Side-chain edits to a nanobody designed against a galectin

A tryptophan of the kind galectins use to stack against galactose is the most distinctive residue of this target site. The binder is a 118-residue nanobody, and both chains are numbered sequentially. All structures and changes in binding described here come from computation, with nothing measured at the bench.

Galectin target: MFLFSWVIVVTHLNIQPGDHIELKGQVAPDAKSFAVNLGRSGLDLALYFNPRFESQGDAWTIVCNSLQKGEWGEEQREPRFPFQQGQEGKMTFSFDAQEMCVTLQEHLELTFPNRLGLETISFLSVEGDFKVTSLKFK

Starting nanobody: QLQLVESGGGLVQAGGSLRLSCTASGSTSDMGWFRQGPGKEREFVASIVWRIGSTYYADSVKGRFTISRDNAKNTLYLQMNSLKSEDTAVYYCAALRYQYDGPPEVHWGKGTRVTVSS

The two are predicted to dock like this:
């Protein structure tokens, strides 16, 4: 059985500091995890945003990391977890020179250092137990 | 488990050309080339999003290097033209593979040496 049926990849983006990426979708009823990736390419990620419902020994935890020069950085964990299996999730991404910012449901905001120092985001992907229904660039 | 085998390195005169290859033993989401020169940190060279063919290049190689792929052979290429002494390095193939339950893993080849003589 193929278990990663919903993968979206968007390239050739020209997202600048101050721009917003709004992402909505349906969390699978039995979701274990999903990820939203932002960066220059799939091998240069300023943000790996990974809500884990039950995955890798974590439960109900958002894990953020970066992929720089082919190496994963130090994980940052956020225990506040606004997503629910079987329900819609909404995420809004932005960034500046210092940090990646994610605005989530229930007025939760989290930040993550802009370790790569990217001045533009040209790559976005979504993978895992999340079916994208809306993707808007503002 | 994922095997990456590079080939095509060698000695070449400045201004010359060389083509590197990297064959993967299974599917990947992204592949690319990194290099490490004498006494330097490993640095990004170029990458490609495997499914759609979109490419990225480091500024130092734009216009001189071309990354490409052959889906049928599961093979990544790097065409290096107008080579300079500063391109001397071990070139590593890298691949990102998404997992069903876990973070994406980066797999590395053993590298192929490129020496550019003046």
């Amino acid at each position: 059985m193929f278990l990663f049926s919903w993968v979206i990849v968007v390239t050739h983006l020209n997202i600048q500091p101050g721009d917003h990426i709004e992402l909505k979708g349906q969390v699978a009823p039995d979701a274990k995890s999903f990820a939203v990736n932002l960066g220059r390419s799939g091998l240069d990620l300023a943000l790996y945003f990974n809500p884990r419902f039950e995955s890798q020994g974590d439960a109900w935890t958002i894990v953020c990391n970066s992929l720089q020069k082919g190496e994963w950085g130090e994980e940052q964990r956020e225990p506040r977890f606004p997503f629910q299996q079987g329900q819609e999730g909404k995420m809004t991404f932005s960034f500046d020179a210092q940090e990646m910012c994610v605005t989530l449901q229930e007025h939760l905001e989290l930040t993550f250092p802009n370790r790569l120092g990217l001045e533009t985001i040209s790559f976005l992907s979504v993978e895992g137990d999340f079916k994208v229904t809306s993707l808007k660039f503002k | 488990q994922l095997q990456l085998v590079e080939s095509g390195g060698g000695l070449v005169q400045a201004g010359g050309s060389l083509r590197l290859s990297c064959t993967a033993s299974g599917s990947t989401s992204d592949m690319g080339w990194f290099r490490q020169g004498p006494g330097k940190e490993r640095e990004f060279v170029a990458s490609i999003v495997w499914r759609i063919g979109s490419t990225y290049y480091a500024d130092s190689v734009k216009g001189r290097f071309t990354i490409s792929r052959d889906n049928a052979k599961n093979t990544l290429y790097l065409q290096m033209n107008s080579l300079k002494s500063e391109d001397t390095a071990v070139y590593y193939c890298a691949a990102l593979r998404y997992q069903y339950d876990g973070p994406p893993e980066v797999h590395w080849g053993k590298g192929t040496r490129v020496t550019v003589s003046s």

In the starting model, binder Pro104 lies against target Tyr48 and Trp72, binder Asp30 meets target Gly42 and Leu43, and binder Glu41 forms a salt bridge with target Lys69. Each variant is built on the running best and compared with it.

With G102I, predicted affinity increases. Binder Gly102 only grazes target Tyr48, Ser55 and Gln56, whereas isoleucine rests against target Arg52. The branched side chain probably fills space that glycine leaves empty, and it may also stiffen the loop. The edit is carried forward.

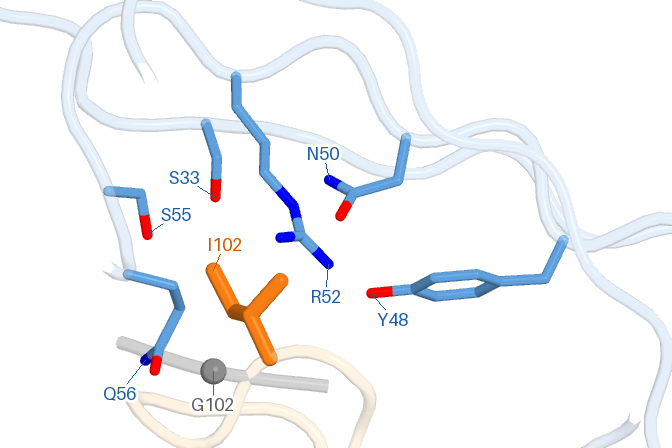
G102I near target Tyr48, Arg52 and Gln56, with the old residue gray, the new one orange and the target's residues blue. In every panel, a dashed line is a polar contact in that particular model; some don't hold up in repeat predictions, and the text doesn't count them.

Y98P makes the modelled interaction weaker. Binder Tyr98 hydrogen-bonds to target Asn37 and leans on target Glu127, while proline, lacking the reach and the hydroxyl, makes no lasting contact. A hydrogen bond gained between binder Ser47 and target Ser41 apparently cannot compensate, and tyrosine stays.

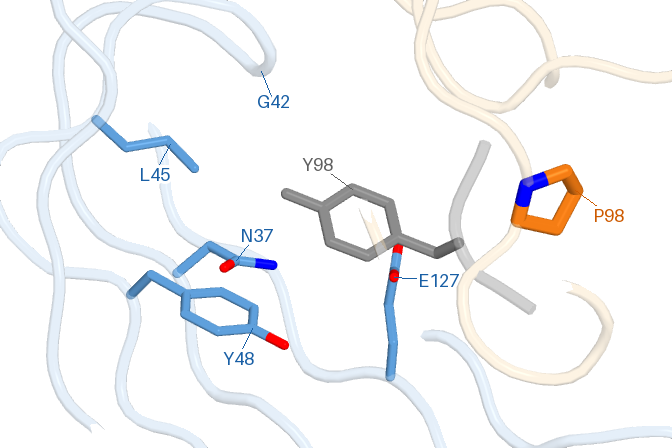
Y98P with target Asn37, Tyr48 and Glu127.

On P104A, computed binding goes down sharply. Binder Pro104 sits against target Tyr48 and Trp72 and makes a backbone hydrogen bond to the tryptophan, but the alanine variant cannot be placed reliably. Proline rings stack well on aromatic faces and restrain the backbone, so the edit, which is dropped, may remove both benefits.

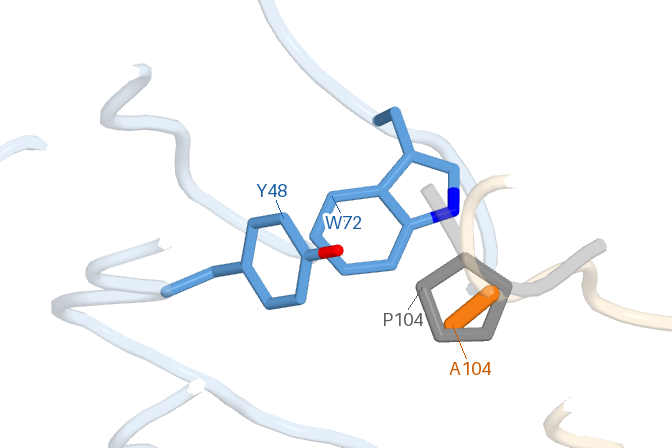
P104A laid onto the earlier design's pose, beside target Tyr48 and Trp72.

I52Q+I102S is expected to hurt greatly and is set aside. Binder Ile52 contacts target Thr11 and binder Ile102 contacts target Arg52; with both made polar, no dependable binding mode emerges. Lost nonpolar packing is a plausible cause, though neither edit can be singled out.

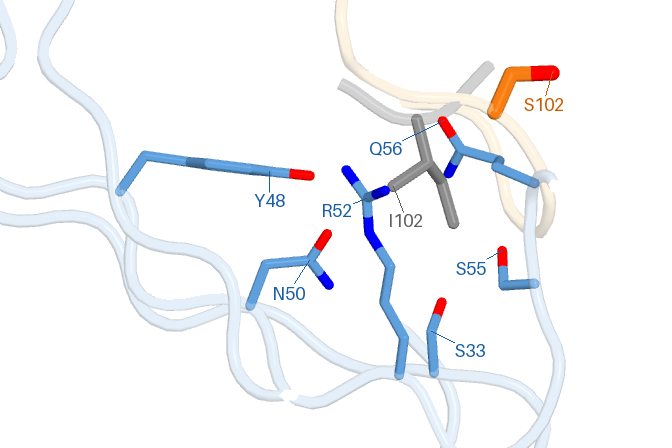
I102S among target Tyr48, Arg52 and Gln56.

For D30I+G32N, predicted affinity decreases steeply. Binder Asp30 lies against target Gly42 and Leu43, and binder Gly32 just brushes that leucine. The variant's placement is uncertain, so crowding around target Leu43 is only a possible explanation. Neither edit is kept.

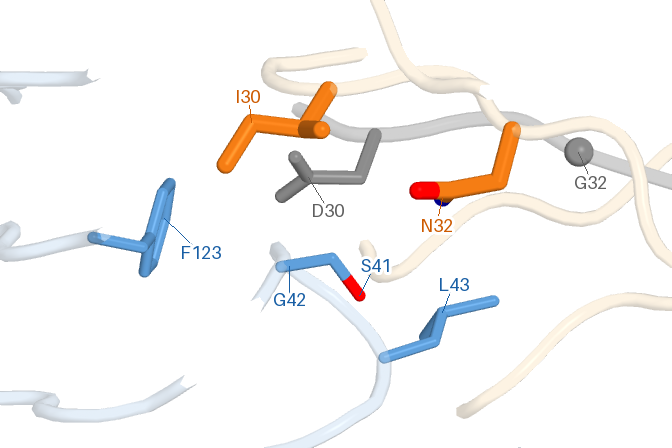
D30I+G32N near target Ser41, Gly42, Leu43 and Phe123.

R51S+E105K makes the modelled interaction stronger and becomes the running best. Binder Arg51 presses on target Val7, while the smaller serine only skims target Val7 and Val9. Binder Glu105 has no stable partner, and its replacement lysine lightly touches target Trp72. Elsewhere, binder Val49 gains contact with target Val9, and the salt bridge from binder Glu41 to target Lys69 disappears. Removing a bulky charge may let the binder settle onto the target's nonpolar valines, but the edits are not tested separately.

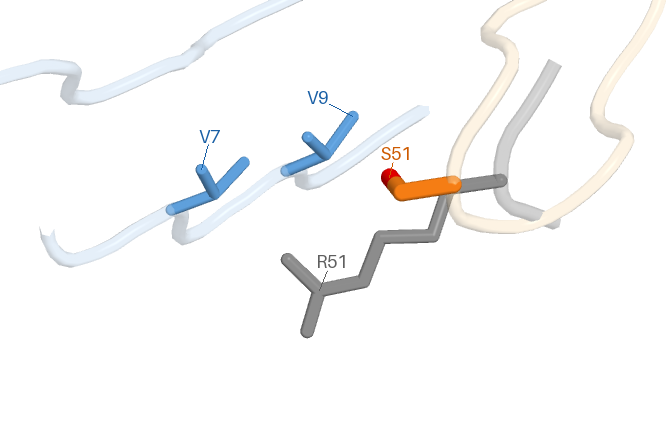
R51S beside target Val7 and Val9.

With I102T, computed binding goes down. In the running best, binder Ile102 now nestles against target Gln56 and makes a backbone hydrogen bond to it. Threonine keeps the bond but loses the packing, and other contacts rearrange. Together with the glycine comparison, this suggests that the position favors nonpolar bulk, and isoleucine is retained.

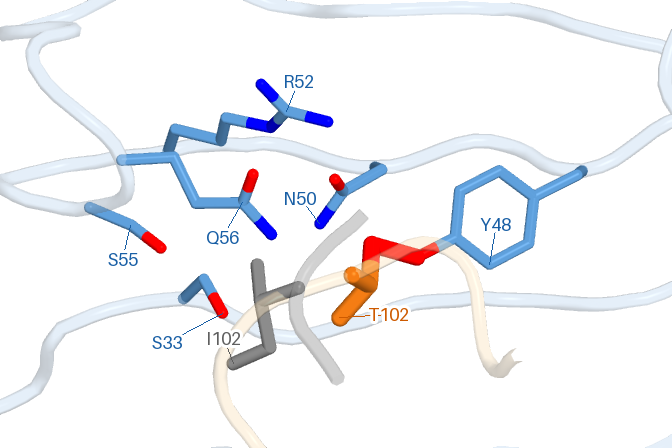
I102T with target Arg52, Ser55 and Gln56.

P104E causes a large decrease in predicted affinity and is discarded. The contacts of binder Pro104 with target Tyr48 and Trp72 vanish, glutamate finds no steady partner, and the nanobody shifts. As with alanine, the likely problem is the missing ring, here compounded by a charge poorly suited to aromatic faces.

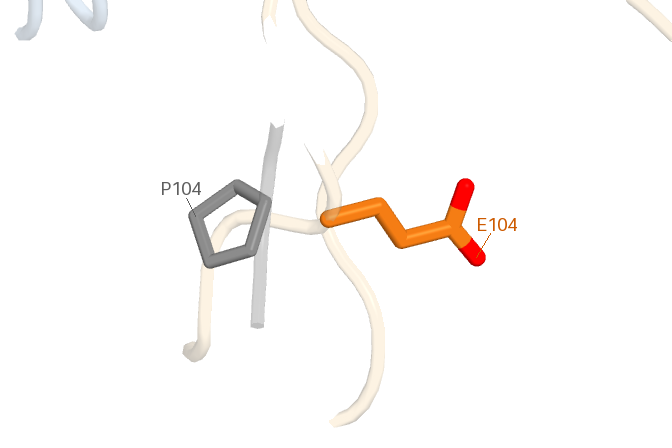
P104E with the old binder laid onto the new pose and no target residue close enough to draw.

After S47Q, the modelled interaction gets much weaker. Binder Ser47 sits against target Leu43, and the glutamine variant has no well-defined position on the target. The longer side chain may simply not fit, and serine stays.

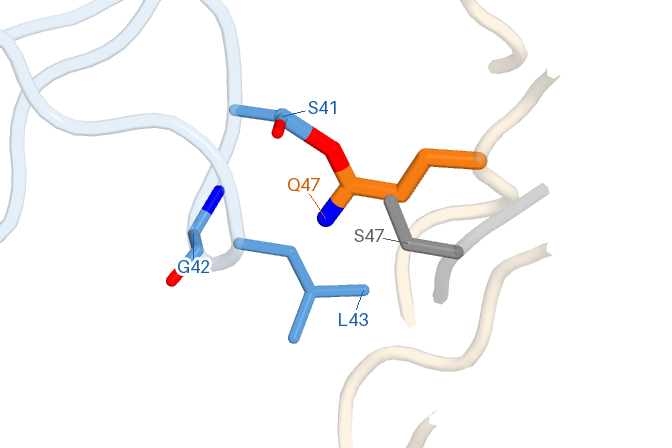
S47Q next to target Ser41, Gly42 and Leu43.

L96E sends computed binding far down and is not kept. Binder Leu96 makes a hydrophobic contact with target Leu43, whereas glutamate yields no trustworthy complex. Burying a carboxylate against leucine would cost it its surrounding water, which may explain the loss.

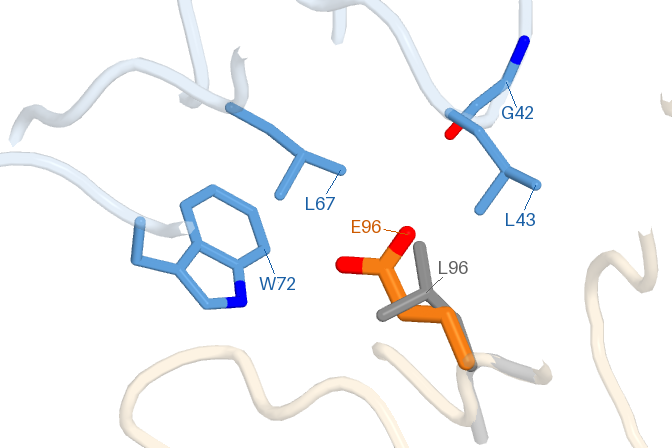
L96E laid onto the earlier design's pose, near target Leu43, Leu67 and Trp72.

S47L is expected to hurt substantially and is also dropped. Although leucine might seem a better partner than binder Ser47 for target Leu43, the variant does not settle into a credible pose. Since polar glutamine and nonpolar leucine fare alike, size looks more important here than polarity.

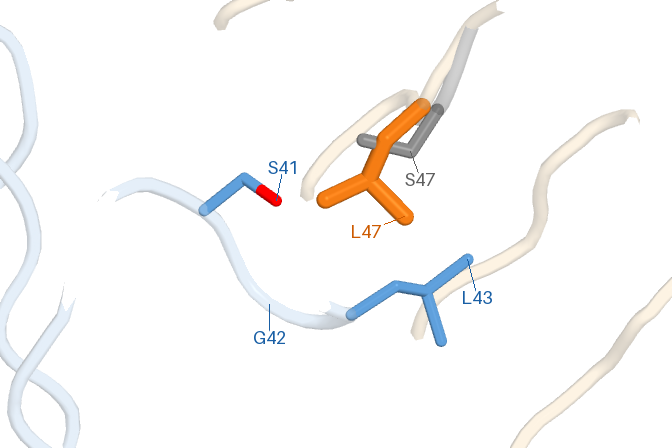
S47L laid onto the earlier design's pose, beside target Ser41, Gly42 and Leu43.

With Y56E, computed binding goes up, and the edit joins the running best. Binder glutamate lies against target Arg40 and Ser41, just as tyrosine does. Its negative charge plausibly suits the arginine, although no salt bridge between them is seen. Binder Phe34 gains contact with target Leu43, binder Phe44 reaches target Arg40, and binder Glu41 pairs again with target Lys69. Some packing is lost, including that of binder Ser47 on target Leu43, so the gain may reflect a broader adjustment.

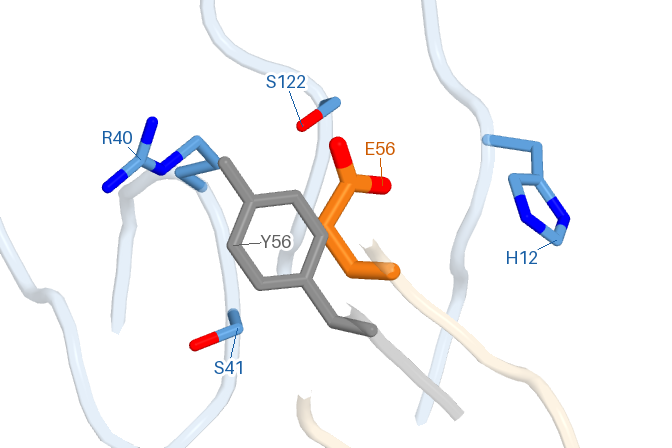
Y56E with target His12, Arg40, Ser41 and Ser122.

For P103D, predicted affinity decreases greatly. Binder Pro103 by now rests on target Tyr48 and Trp72. Aspartate instead forms a salt bridge with target Arg52 and a backbone hydrogen bond to target Gln56, but comes close to the like-charged target Glu75. The pose moves, and binder Tyr98 loses target Val7 and Ser125. The new polar contacts apparently do not repay these costs, so proline remains.

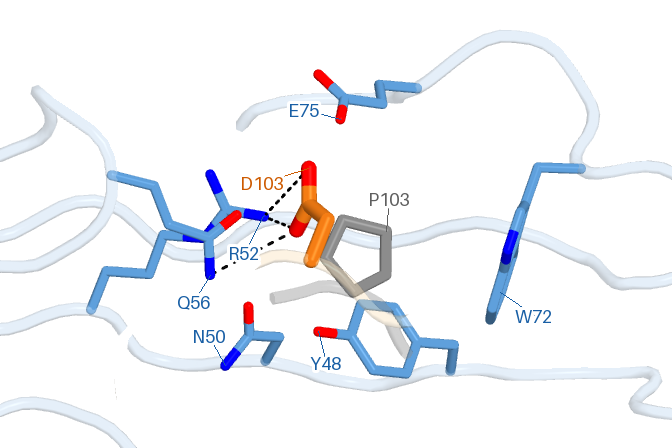
P103D among target Tyr48, Arg52, Gln56, Trp72 and Glu75.

P103V leaves the modelled interaction far weaker and is rejected. Valine touches target Tyr48 and Trp72 as binder Pro103 does, so the local contacts do not explain the result. However, binder Tyr98 again loses target Val7 and Ser125, and binder Phe44 leaves target Arg40. Both replacements are consistent with proline holding the loop in a useful shape.

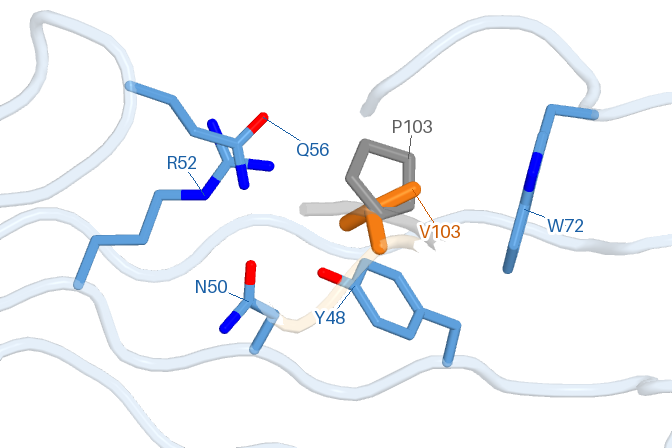
P103V beside target Tyr48, Arg52 and Trp72.

Under S54V+P104V, computed binding goes down steeply. Binder Val54 still touches target Thr11 but lacks serine's hydrogen bonds to target Thr11 and His12. Binder Val104 keeps contact with target Trp72 while losing target Tyr48 and the backbone hydrogen bond, and the nanobody repositions. Earlier edits to binder Pro104 make that change a suspect, though either could contribute. Neither is retained.

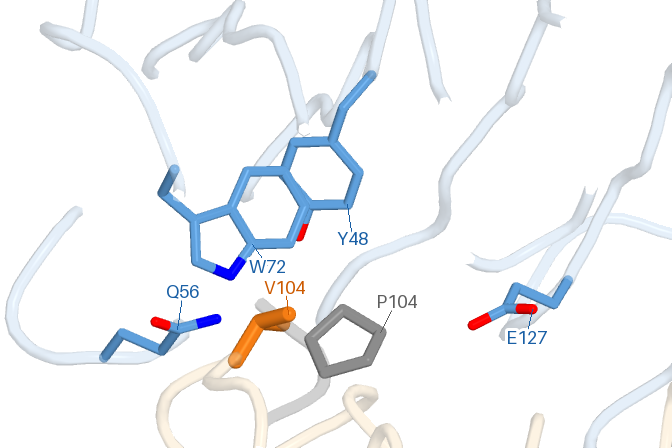
P104V with target Tyr48, Gln56, Trp72 and Glu127.

G32L+V106L is expected to hurt severely. Binder Leu32 presses on target Leu43 and Lys69, where glycine hardly reaches the leucine, and binder residue 106 trades target Leu67 for Gly70. The pose shifts and binder Phe34 loses target Leu43 and Lys69, suggesting that added bulk displaces existing packing. The two effects cannot be separated, and the running best is unchanged.

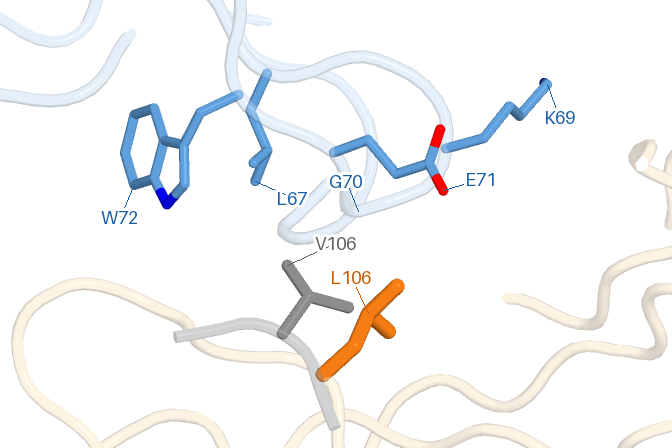
V106L near target Leu67, Lys69, Gly70 and Trp72.

G32V+S54A brings a large decrease in predicted affinity and is not adopted. Binder Val32 makes fuller contact with target Leu43 than glycine does, while binder Ala54 stays against target Thr11 without serine's hydrogen bonds. Binder Arg42 gains polar contacts with target Lys69 and Glu71, but binder Tyr98 loses its bond to target Ser125. Crowding, the missing hydroxyl or both could be responsible.

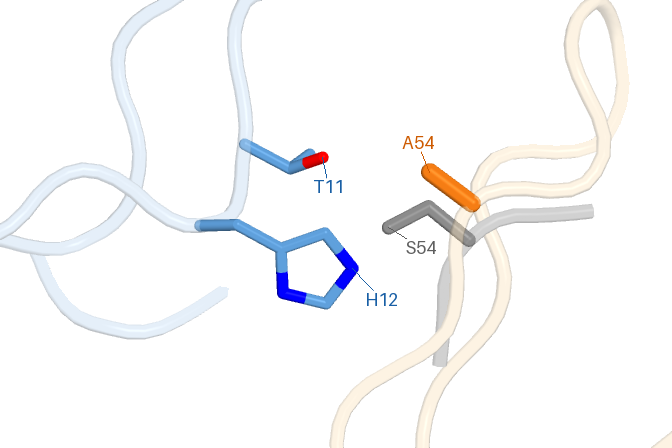
S54A beside target Thr11 and His12.

The overall best design carries R51S+Y56E+G102I+E105K. Its interface is modelled with confidence, and its predicted binding is far stronger than that of the start.

Final nanobody: QLQLVESGGGLVQAGGSLRLSCTASGSTSDMGWFRQGPGKEREFVASIVWSIGSTEYADSVKGRFTISRDNAKNTLYLQMNSLKSEDTAVYYCAALRYQYDIPPKVHWGKGTRVTVSS

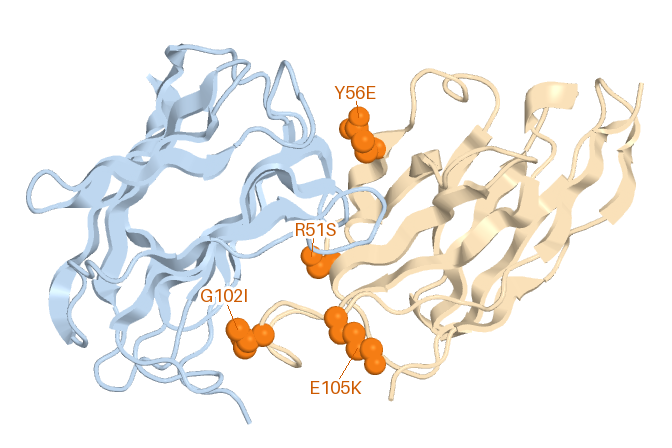
The final complex, with the target pale blue, the binder pale orange and side chains that differ from the start as orange spheres.

Against this galectin, the predictions favor prolines at binder positions 103 and 104 to meet target Tyr48 and Trp72, preceded by a nonpolar isoleucine at 102 near target Arg52 and Gln56. They also favor binder Tyr98, whose ring and hydroxyl suit target Val7, Glu127 and Ser125, hydrophobic binder Leu96 against target Leu43, and glutamate at binder position 56 beside target Arg40.

Paired edits give less certain support to a hydrogen-bonding serine at binder position 54, facing target Thr11 and His12, to glycine at binder position 32, and to binder Ser51 together with Lys105. The predictions disfavor replacing either proline, enlarging binder Ser47 or putting a negative charge at binder position 96. A new salt bridge is not expected to help when it comes at the expense of the packing on the target's aromatic residues.